The target is small, acid-soluble spore protein I from Bacilli.

Target sequence: MNFQIRQAITSNVQGDSAAEFRDTVEDAIERGDEHLLPGLGVFLEKWWNTSSPDEQQQFTEKLSKAFQN

Starting nanobody (VHH), numbered sequentially along the chain: EVQLVESGGGVVQPGGSLRLSCAASGFTLSSYDMYWYRQAAGIERELIASISKGGDTDYVDSVKGRFTISRDNSENTMYLQMNSLRAEDTGLYYCAKLNPLYVDPSPELIREMAVWGQGTLVTVSS

Predicted complex (target, then binder):
Amino acid sequence: MNFQIRQAITSNVQGDSAAEFRDTVEDAIERGDEHLLPGLGVFLEKWWNTSSPDEQQQFTEKLSKAFQN
Amino acid sequence: EVQLVESGGGVVQPGGSLRLSCAASGFTLSSYDMYWYRQAAGIERELIASISKGGDTDYVDSVKGRFTISRDNSENTMYLQMNSLRAEDTGLYYCAKLNPLYVDPSPELIREMAVWGQGTLVTVSS
Repeated sequence: MNFQIRQAITSNVQGDSAAEFRDTVEDAIERGDEHLLPGLGVFLEKWWNTSSPDEQQQFTEKLSKAFQN
Repeated sequence: EVQLVESGGGVVQPGGSLRLSCAASGFTLSSYDMYWYRQAAGIERELIASISKGGDTDYVDSVKGRFTISRDNSENTMYLQMNSLRAEDTGLYYCAKLNPLYVDPSPELIREMAVWGQGTLVTVSS
């Protein structure tokens, strides 16, 4: 009942270093476990909301290219 | 590369003590909830102790008061001090780290999805 993905993920990773974030993301991707996808979505949302329009534009261009095949 | 290496197991008489170590590499141990599990012959691994990244500890009833989990951040190592050992404590002892994107994990989820070490054998013989 009190389970909210955004709040839970934020609590779990509060204060983590860049190296720890990298480990978390790479492990989640390597596992391919769909249960981890919502948490990766929280990371993207946080990054997006703290990034410049230039960074956002560069990211969306890369996504467009990555999904062309 | 994330790795866990358990050590400190051995043969001990009932009532004896052992200190197990879990050396971590590839991550900062104190940034994660960490767990000790044990496995007796013919049984699945069972959770026995945990330490949260904030330092809160928890133990199952069968080891409470006899086992103490701790960590040394300078050595990136977690410990399990085991006192008043009994025959039923015999088994392989493992430490475990779980990806923090798993939310509110049950002991079963941890058992299935954690990164494990190779285990260290504790034998309590009368």

All structures and outcomes here are computed predictions, and none is a laboratory measurement.

Step 1 makes Y102L in the binder's CDR3. As long as this mutation is included, the binder is predicted to underperform the reference, meaning the best design so far, here the starting nanobody. Tyr102 hydrogen-bonds to target Asp33 and rests against Asp33 and Leu36. A leucine side chain cannot form that bond, which may explain the loss, but the mutant cannot be placed reliably on the target. Tyr102 stays.

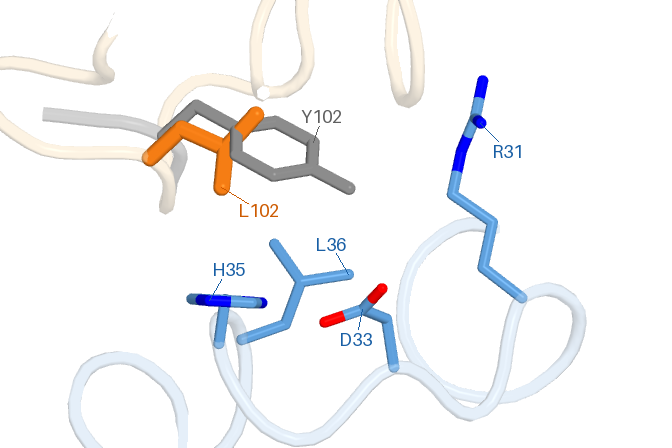
Y102L with target Arg31, Asp33, His35 and Leu36, showing the old side chain in gray, the new one in orange and target residues in blue. In every panel, a dashed line is a polar contact in that particular model; some don't hold up in repeat predictions, and the text doesn't count them.

Step 2 tests L101Y in CDR3. In terms of predicted binding, it is a large setback from the reference. Leu101 sits in a mostly hydrophobic pocket formed by target Ile9, Thr24, Leu36, Gly39, Leu40 and Phe43. With tyrosine, no dependable binding arrangement emerges, probably because the pocket cannot accommodate a larger ring with a polar tip. Leu101 is retained.

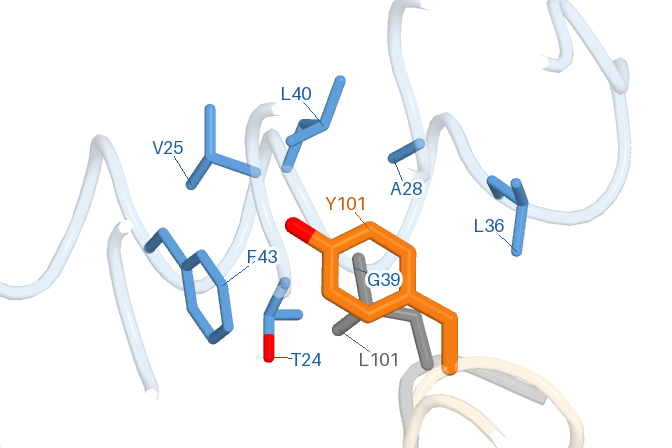
L101Y with target residues including Thr24, Leu36, Leu40 and Phe43.

Step 3 introduces Y32R in CDR1, which stabilizes the modelled complex. Tyr32 lies against target Glu20, whereas Arg32 forms a salt bridge with target Asp16 and a hydrogen bond to Thr24. Binder Lys53 gives up its own salt bridge with Asp16. A long, positively charged side chain appears to suit this acidic patch better than an aromatic ring. Y32R joins the reference.

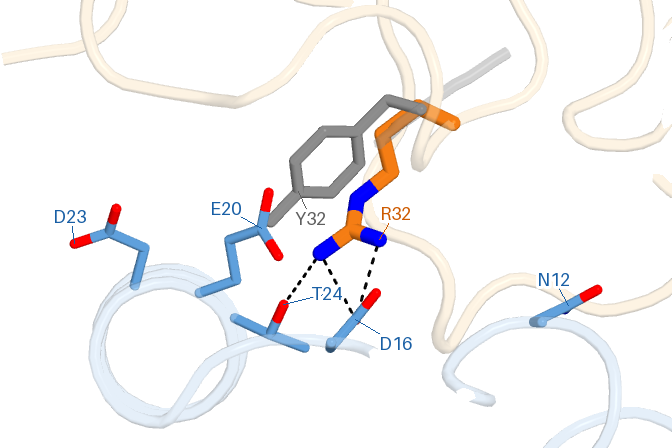
Y32R with target Asn12, Asp16, Glu20, Asp23 and Thr24.

Step 4 changes the same position with R32S. Against the reference, it is expected to lose on binding. Ser32 makes no lasting contact, so the links to target Asp16 and Thr24 disappear, and binder Ser31 loses its hydrogen bond to target Glu20. Binder Lys53 recovers the Asp16 salt bridge, which apparently does not compensate. Arg32 stays.

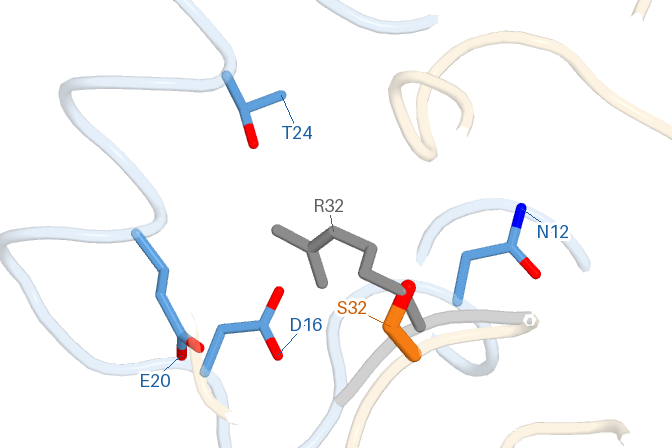
R32S with target Asn12, Asp16, Glu20 and Thr24.

Step 5 makes N99F in CDR3. With this mutation, the binder is predicted to fall far short of the reference. Asn99 hydrogen-bonds to target Asp27 and the backbone of Thr24. Phenylalanine replaces the bonding amide with a bulky ring, and either the lost bonds or crowding could be responsible, since the mutant's placement is uncertain. Asn99 is kept.

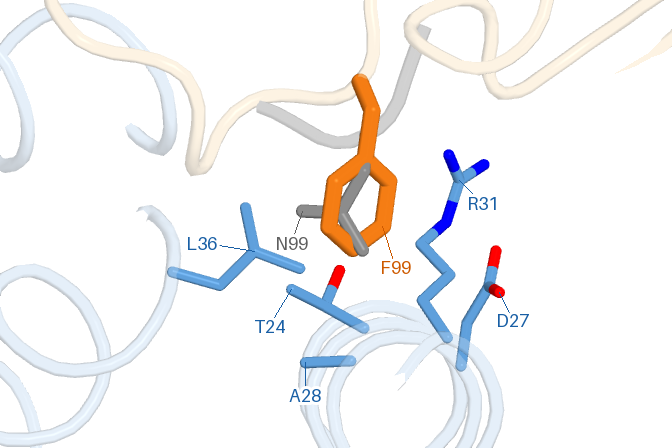
N99F with target Thr24, Asp27, Ala28, Arg31 and Leu36.

Step 6 tests S31R in CDR1. For predicted binding, it is neither a gain nor a loss. Ser31 hydrogen-bonds to target Glu20. The arginine forms a salt bridge there, and also leans on target Gly15 and bonds to its backbone. However, binder Lys53 loses its hydrogen bonds to the target backbone at Asn12 and Gln14, so gains and losses may cancel. The reference keeps Ser31.

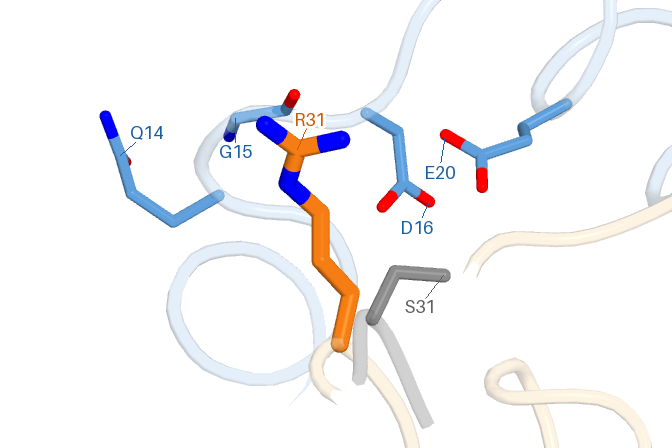
S31R with target Gln14, Gly15, Asp16 and Glu20.

Step 7 introduces G26H in CDR1, which leaves the computed stability of the complex about the same. Gly26 only grazes target Asp23, and His26 finds no consistent partner. The position seems too peripheral for the added ring to matter, and the mutation is not carried forward.

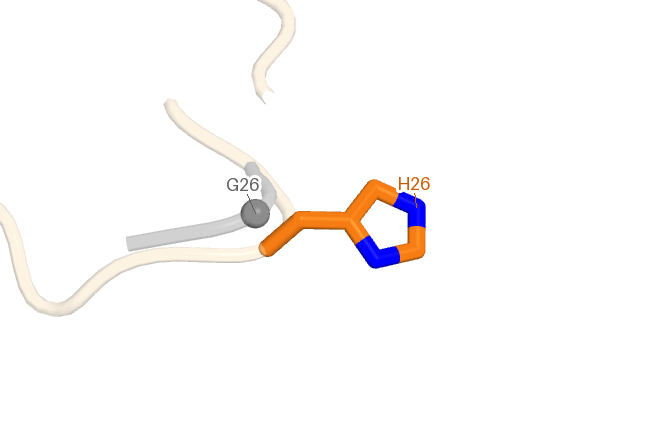
G26H, with no target residue near enough to be drawn.

Step 8 makes Y102I, which is expected to lose to the reference on binding. Ile102 keeps the contact with target Leu36 but lacks the tyrosine's hydrogen bond and packing with Asp33. Nearby contacts rearrange: target Leu36 now meets binder Asn99 and Met113 instead of Leu101, and binder Leu109 reaches target His35. This new packing apparently cannot replace what is lost. Tyr102 remains.

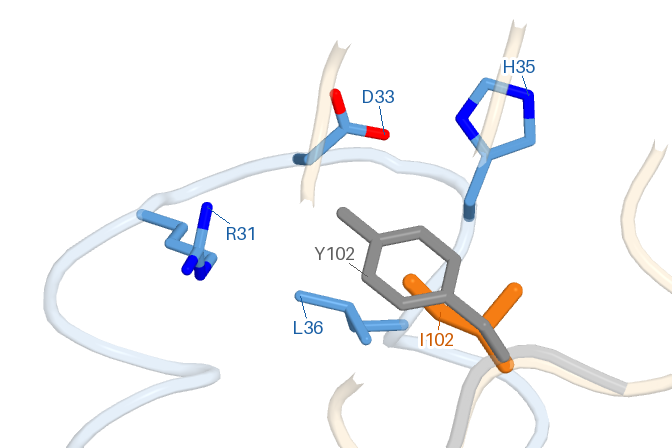
Y102I with target Arg31, Asp33, His35 and Leu36.

Step 9 tests R32K, with which the binder is predicted to track the reference closely. Lys32 preserves the salt bridge with target Asp16 and exchanges the Thr24 hydrogen bond for one to the Asn12 backbone. Binder Lys53 loses its bond to that backbone and engages target Ser11, binder Pro100 gains packing against Asn12, and binder Thr28 and Ser31 lose their bonds to target Glu20. The tie suggests that a positive charge reaching Asp16 is the useful feature here. The reference keeps Arg32.

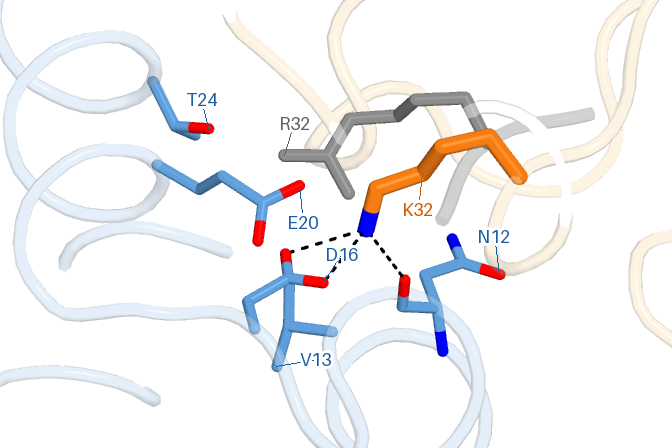
R32K with target Asn12, Val13, Asp16, Glu20 and Thr24.

Step 10 introduces M113N in CDR3, and the predicted outcome is a more stable complex. Both residues hydrogen-bond to target Arg31 through their own backbone, so the contacts do not explain the gain. A smaller, polar side chain may simply sit more comfortably beside this charged part of the target. M113N is carried forward alongside Y32R.

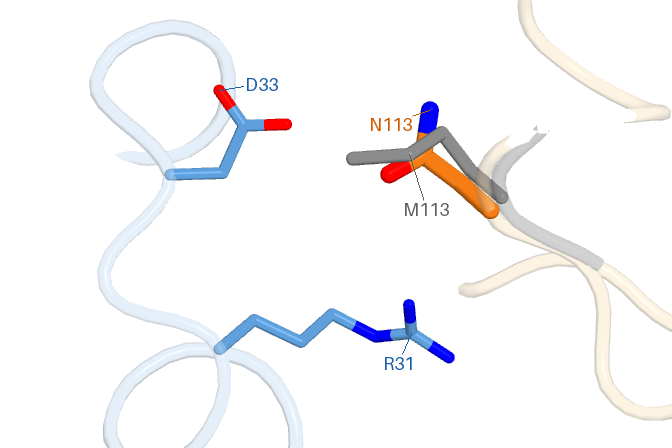
M113N with target Arg31 and Asp33.

Step 11 makes L98G in CDR3. Against the reference, it loses heavily on predicted binding. Leu98 has no persistent contact with the target, yet the glycine variant yields no well-defined complex. The effect is presumably indirect: removing the side chain and freeing the backbone may unsettle the loop that presents binder residues 99 to 103. Leu98 is retained.

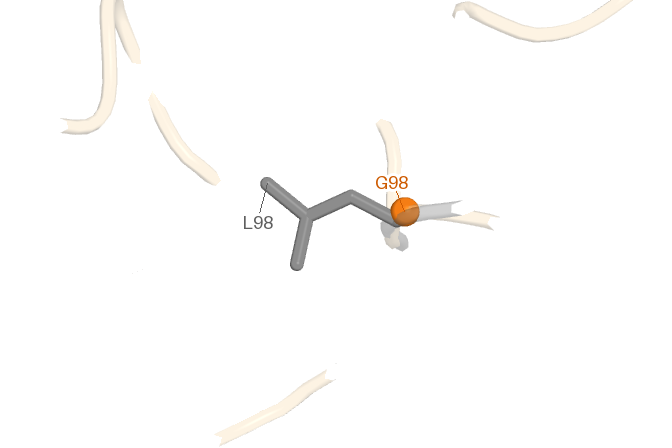
L98G, with no target residue close enough to appear.

Step 12 tests N113W. As long as it is present, the binder is expected to underperform the reference. Trp113 keeps the backbone hydrogen bond to target Arg31 and adds packing against Arg31 and Asp33. The extra contact brings no net benefit, possibly because the large ring shields charged groups from water without adequately replacing it. Asn113 stays.

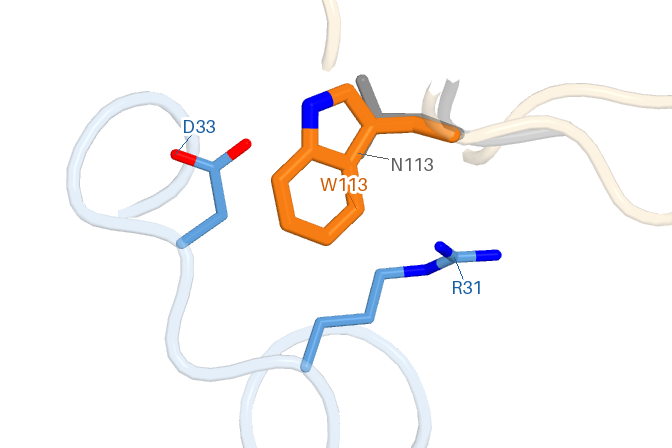
N113W with target Arg31 and Asp33.

Step 13 introduces S31H. In terms of predicted binding, it improves on the reference. Like serine, His31 hydrogen-bonds to target Glu20, and its ring also lies against that residue. This combination seems to outweigh the loss of a hydrogen bond from binder Thr28 to Glu20. S31H joins Y32R+M113N in the reference.

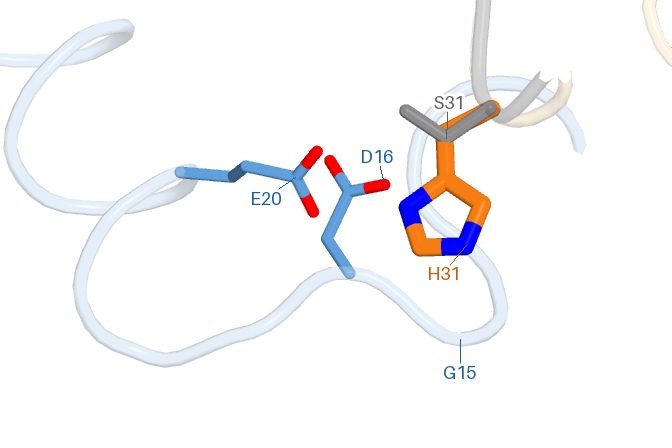
S31H with target Gly15, Asp16 and Glu20.

Step 14 applies Y102L to the updated reference, where it destabilizes the modelled complex. Leu102 touches target His35 and Leu36 but loses Asp33. As with isoleucine, target Leu36 parts from binder Leu101 and meets Asn99, while binder Val103 and Leu109 gain contacts with target Phe3 and His35, respectively. Hydrophobic packing again appears a poor substitute for the tyrosine's hold on Asp33. The mutation is dropped.

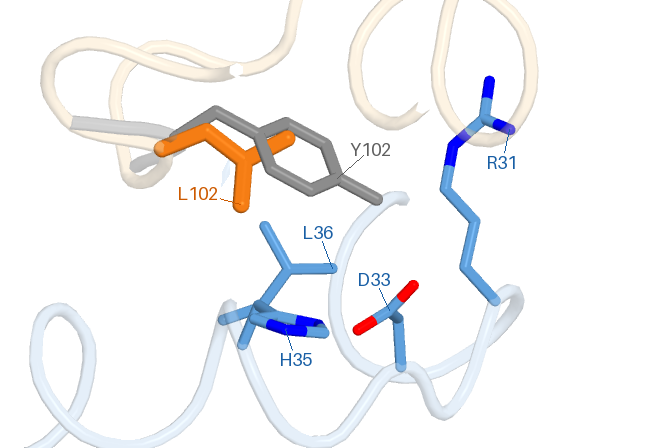
Y102L in the updated reference, with target Arg31, Asp33, His35 and Leu36.

Step 15 makes H31Q, which is predicted to lose to the reference by a wide margin. Gln31 hydrogen-bonds to the target backbone at Gln14 and Gly15, giving up the histidine's bond and packing with Glu20. This suggests that the choice of partner matters more here than hydrogen bonding as such. His31 is kept.

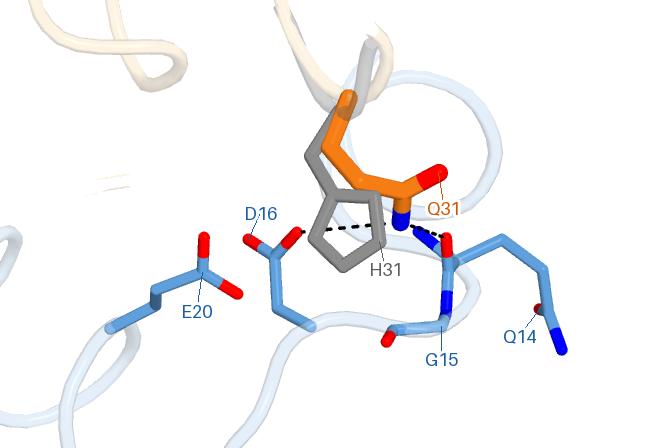
H31Q with target Gln14, Gly15, Asp16 and Glu20.

Step 16 tests H31N. For computed binding, it is a setback from the reference. Asn31 only brushes target Asn12, Gln14, Gly15, Asp16 and Glu20. Losing the firm Glu20 interaction is again the likely cause, although the contacts do not show why asparagine costs less than glutamine. His31 remains.

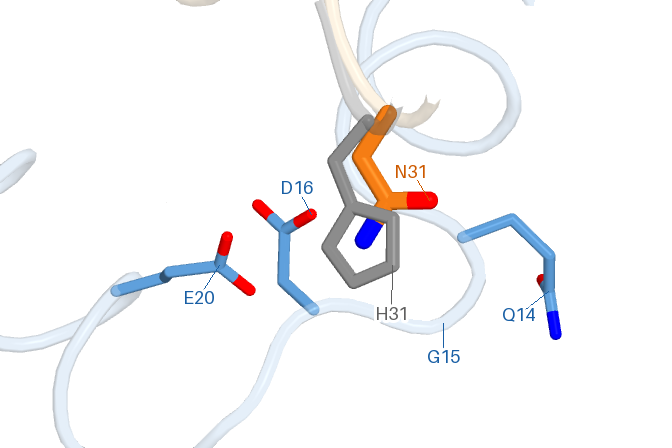
H31N with target Gln14, Gly15, Asp16 and Glu20.

Step 17 introduces K53N in CDR2, and the predicted outcome is a less stable complex. In the current reference, Lys53 hydrogen-bonds to the target backbone at Ser11, Asn12 and Gln14, where a helix gives way to a loop. Asn53 keeps only the Ser11 bond. Lysine's reach and charged amino group probably suit the carbonyl oxygens exposed at the helix end better than a short, neutral amide. Lys53 stays.

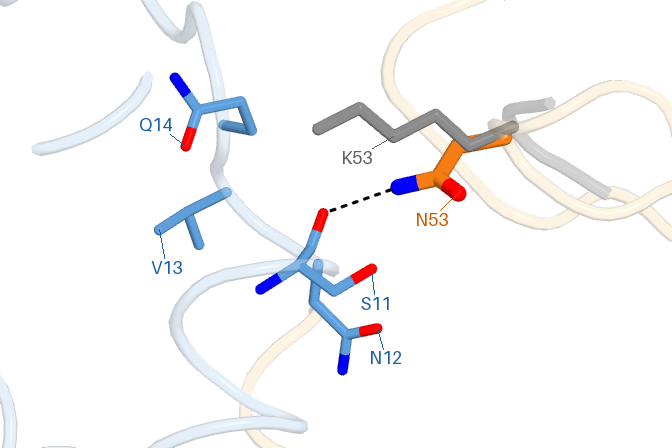
K53N with target Ser11, Asn12, Val13 and Gln14.

Step 18 makes Y102Q. Against the reference, it is expected to bind less well. Gln102 loses target Asp33 and makes only glancing contact with His35 and Leu36. Binder Asn113 takes up a hydrogen bond to Asp33 and packing with Leu36, while its backbone bond to target Arg31 passes to binder Glu112. Polarity alone thus seems no more able to replace tyrosine than hydrophobicity alone. Tyr102 is retained.

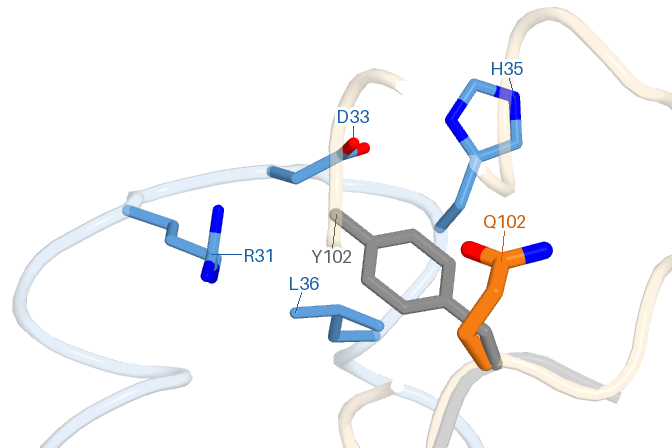
Y102Q with target Arg31, Asp33, His35 and Leu36.

Step 19 tests P100Q in CDR3. With it, the binder is predicted to perform far below the reference. Pro100 bonds through its backbone to target Asn12 and fits against Val13 and Thr24. Gln100 keeps the backbone bond but trades the packing for hydrogen bonds to target Asp16 and Thr24. Proline's compact nonpolar ring, and perhaps the rigidity it gives the loop, appear to be worth much more than these bonds. Pro100 stays.

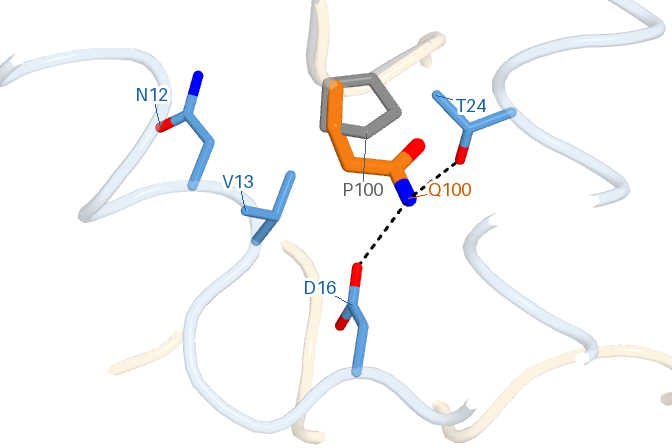
P100Q with target Asn12, Val13, Asp16 and Thr24.

The best design overall is S31H+Y32R+M113N. It is predicted to bind far better than the starting nanobody, and its interface is modelled with confidence.

Final sequence: EVQLVESGGGVVQPGGSLRLSCAASGFTLSHRDMYWYRQAAGIERELIASISKGGDTDYVDSVKGRFTISRDNSENTMYLQMNSLRAEDTGLYYCAKLNPLYVDPSPELIRENAVWGQGTLVTVSS

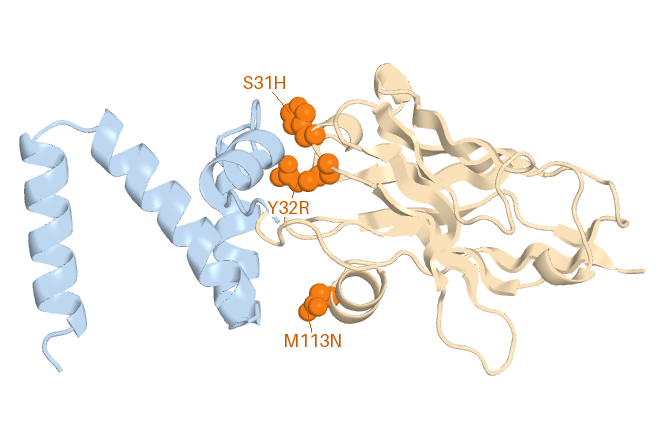
The whole final complex, with the target in pale blue, the binder in pale orange and the side chains changed by S31H+Y32R+M113N as orange spheres.

Against this target, the predictions favor a binder built around a closely fitting CDR3. Leu101 places an aliphatic side chain in the pocket lined by target Ile9, Leu36, Leu40 and Phe43. Pro100 supplies compact packing against target Val13 and Thr24, and Asn99 offers a small amide to target Asp27 and the Thr24 backbone. Position 102 does best with tyrosine, which combines packing against target Leu36 with a hydrogen bond to Asp33. Binder Leu98 probably supports the loop, while Val103 contacts target Ala8 and Ile9 but has no tested alternatives.

Around this core, the predictions favor side chains matched to the target's acidic groups and exposed backbone. These are histidine at binder position 31 for target Glu20, arginine or lysine at 32 for Asp16, and lysine at 53 for the backbone of Ser11, Asn12 and Gln14. At binder position 113, whose backbone bonds to target Arg31, the small, polar asparagine is preferred to methionine or tryptophan.

The predictions disfavor bulky aromatic rings at binder positions 99 and 101, glycine at 98, glutamine at 100, and aliphatic or amide replacements at 102. They also argue against amides at 31 and short, neutral residues at 32 and 53. New contacts do not by themselves improve predicted binding, particularly when they displace these interactions.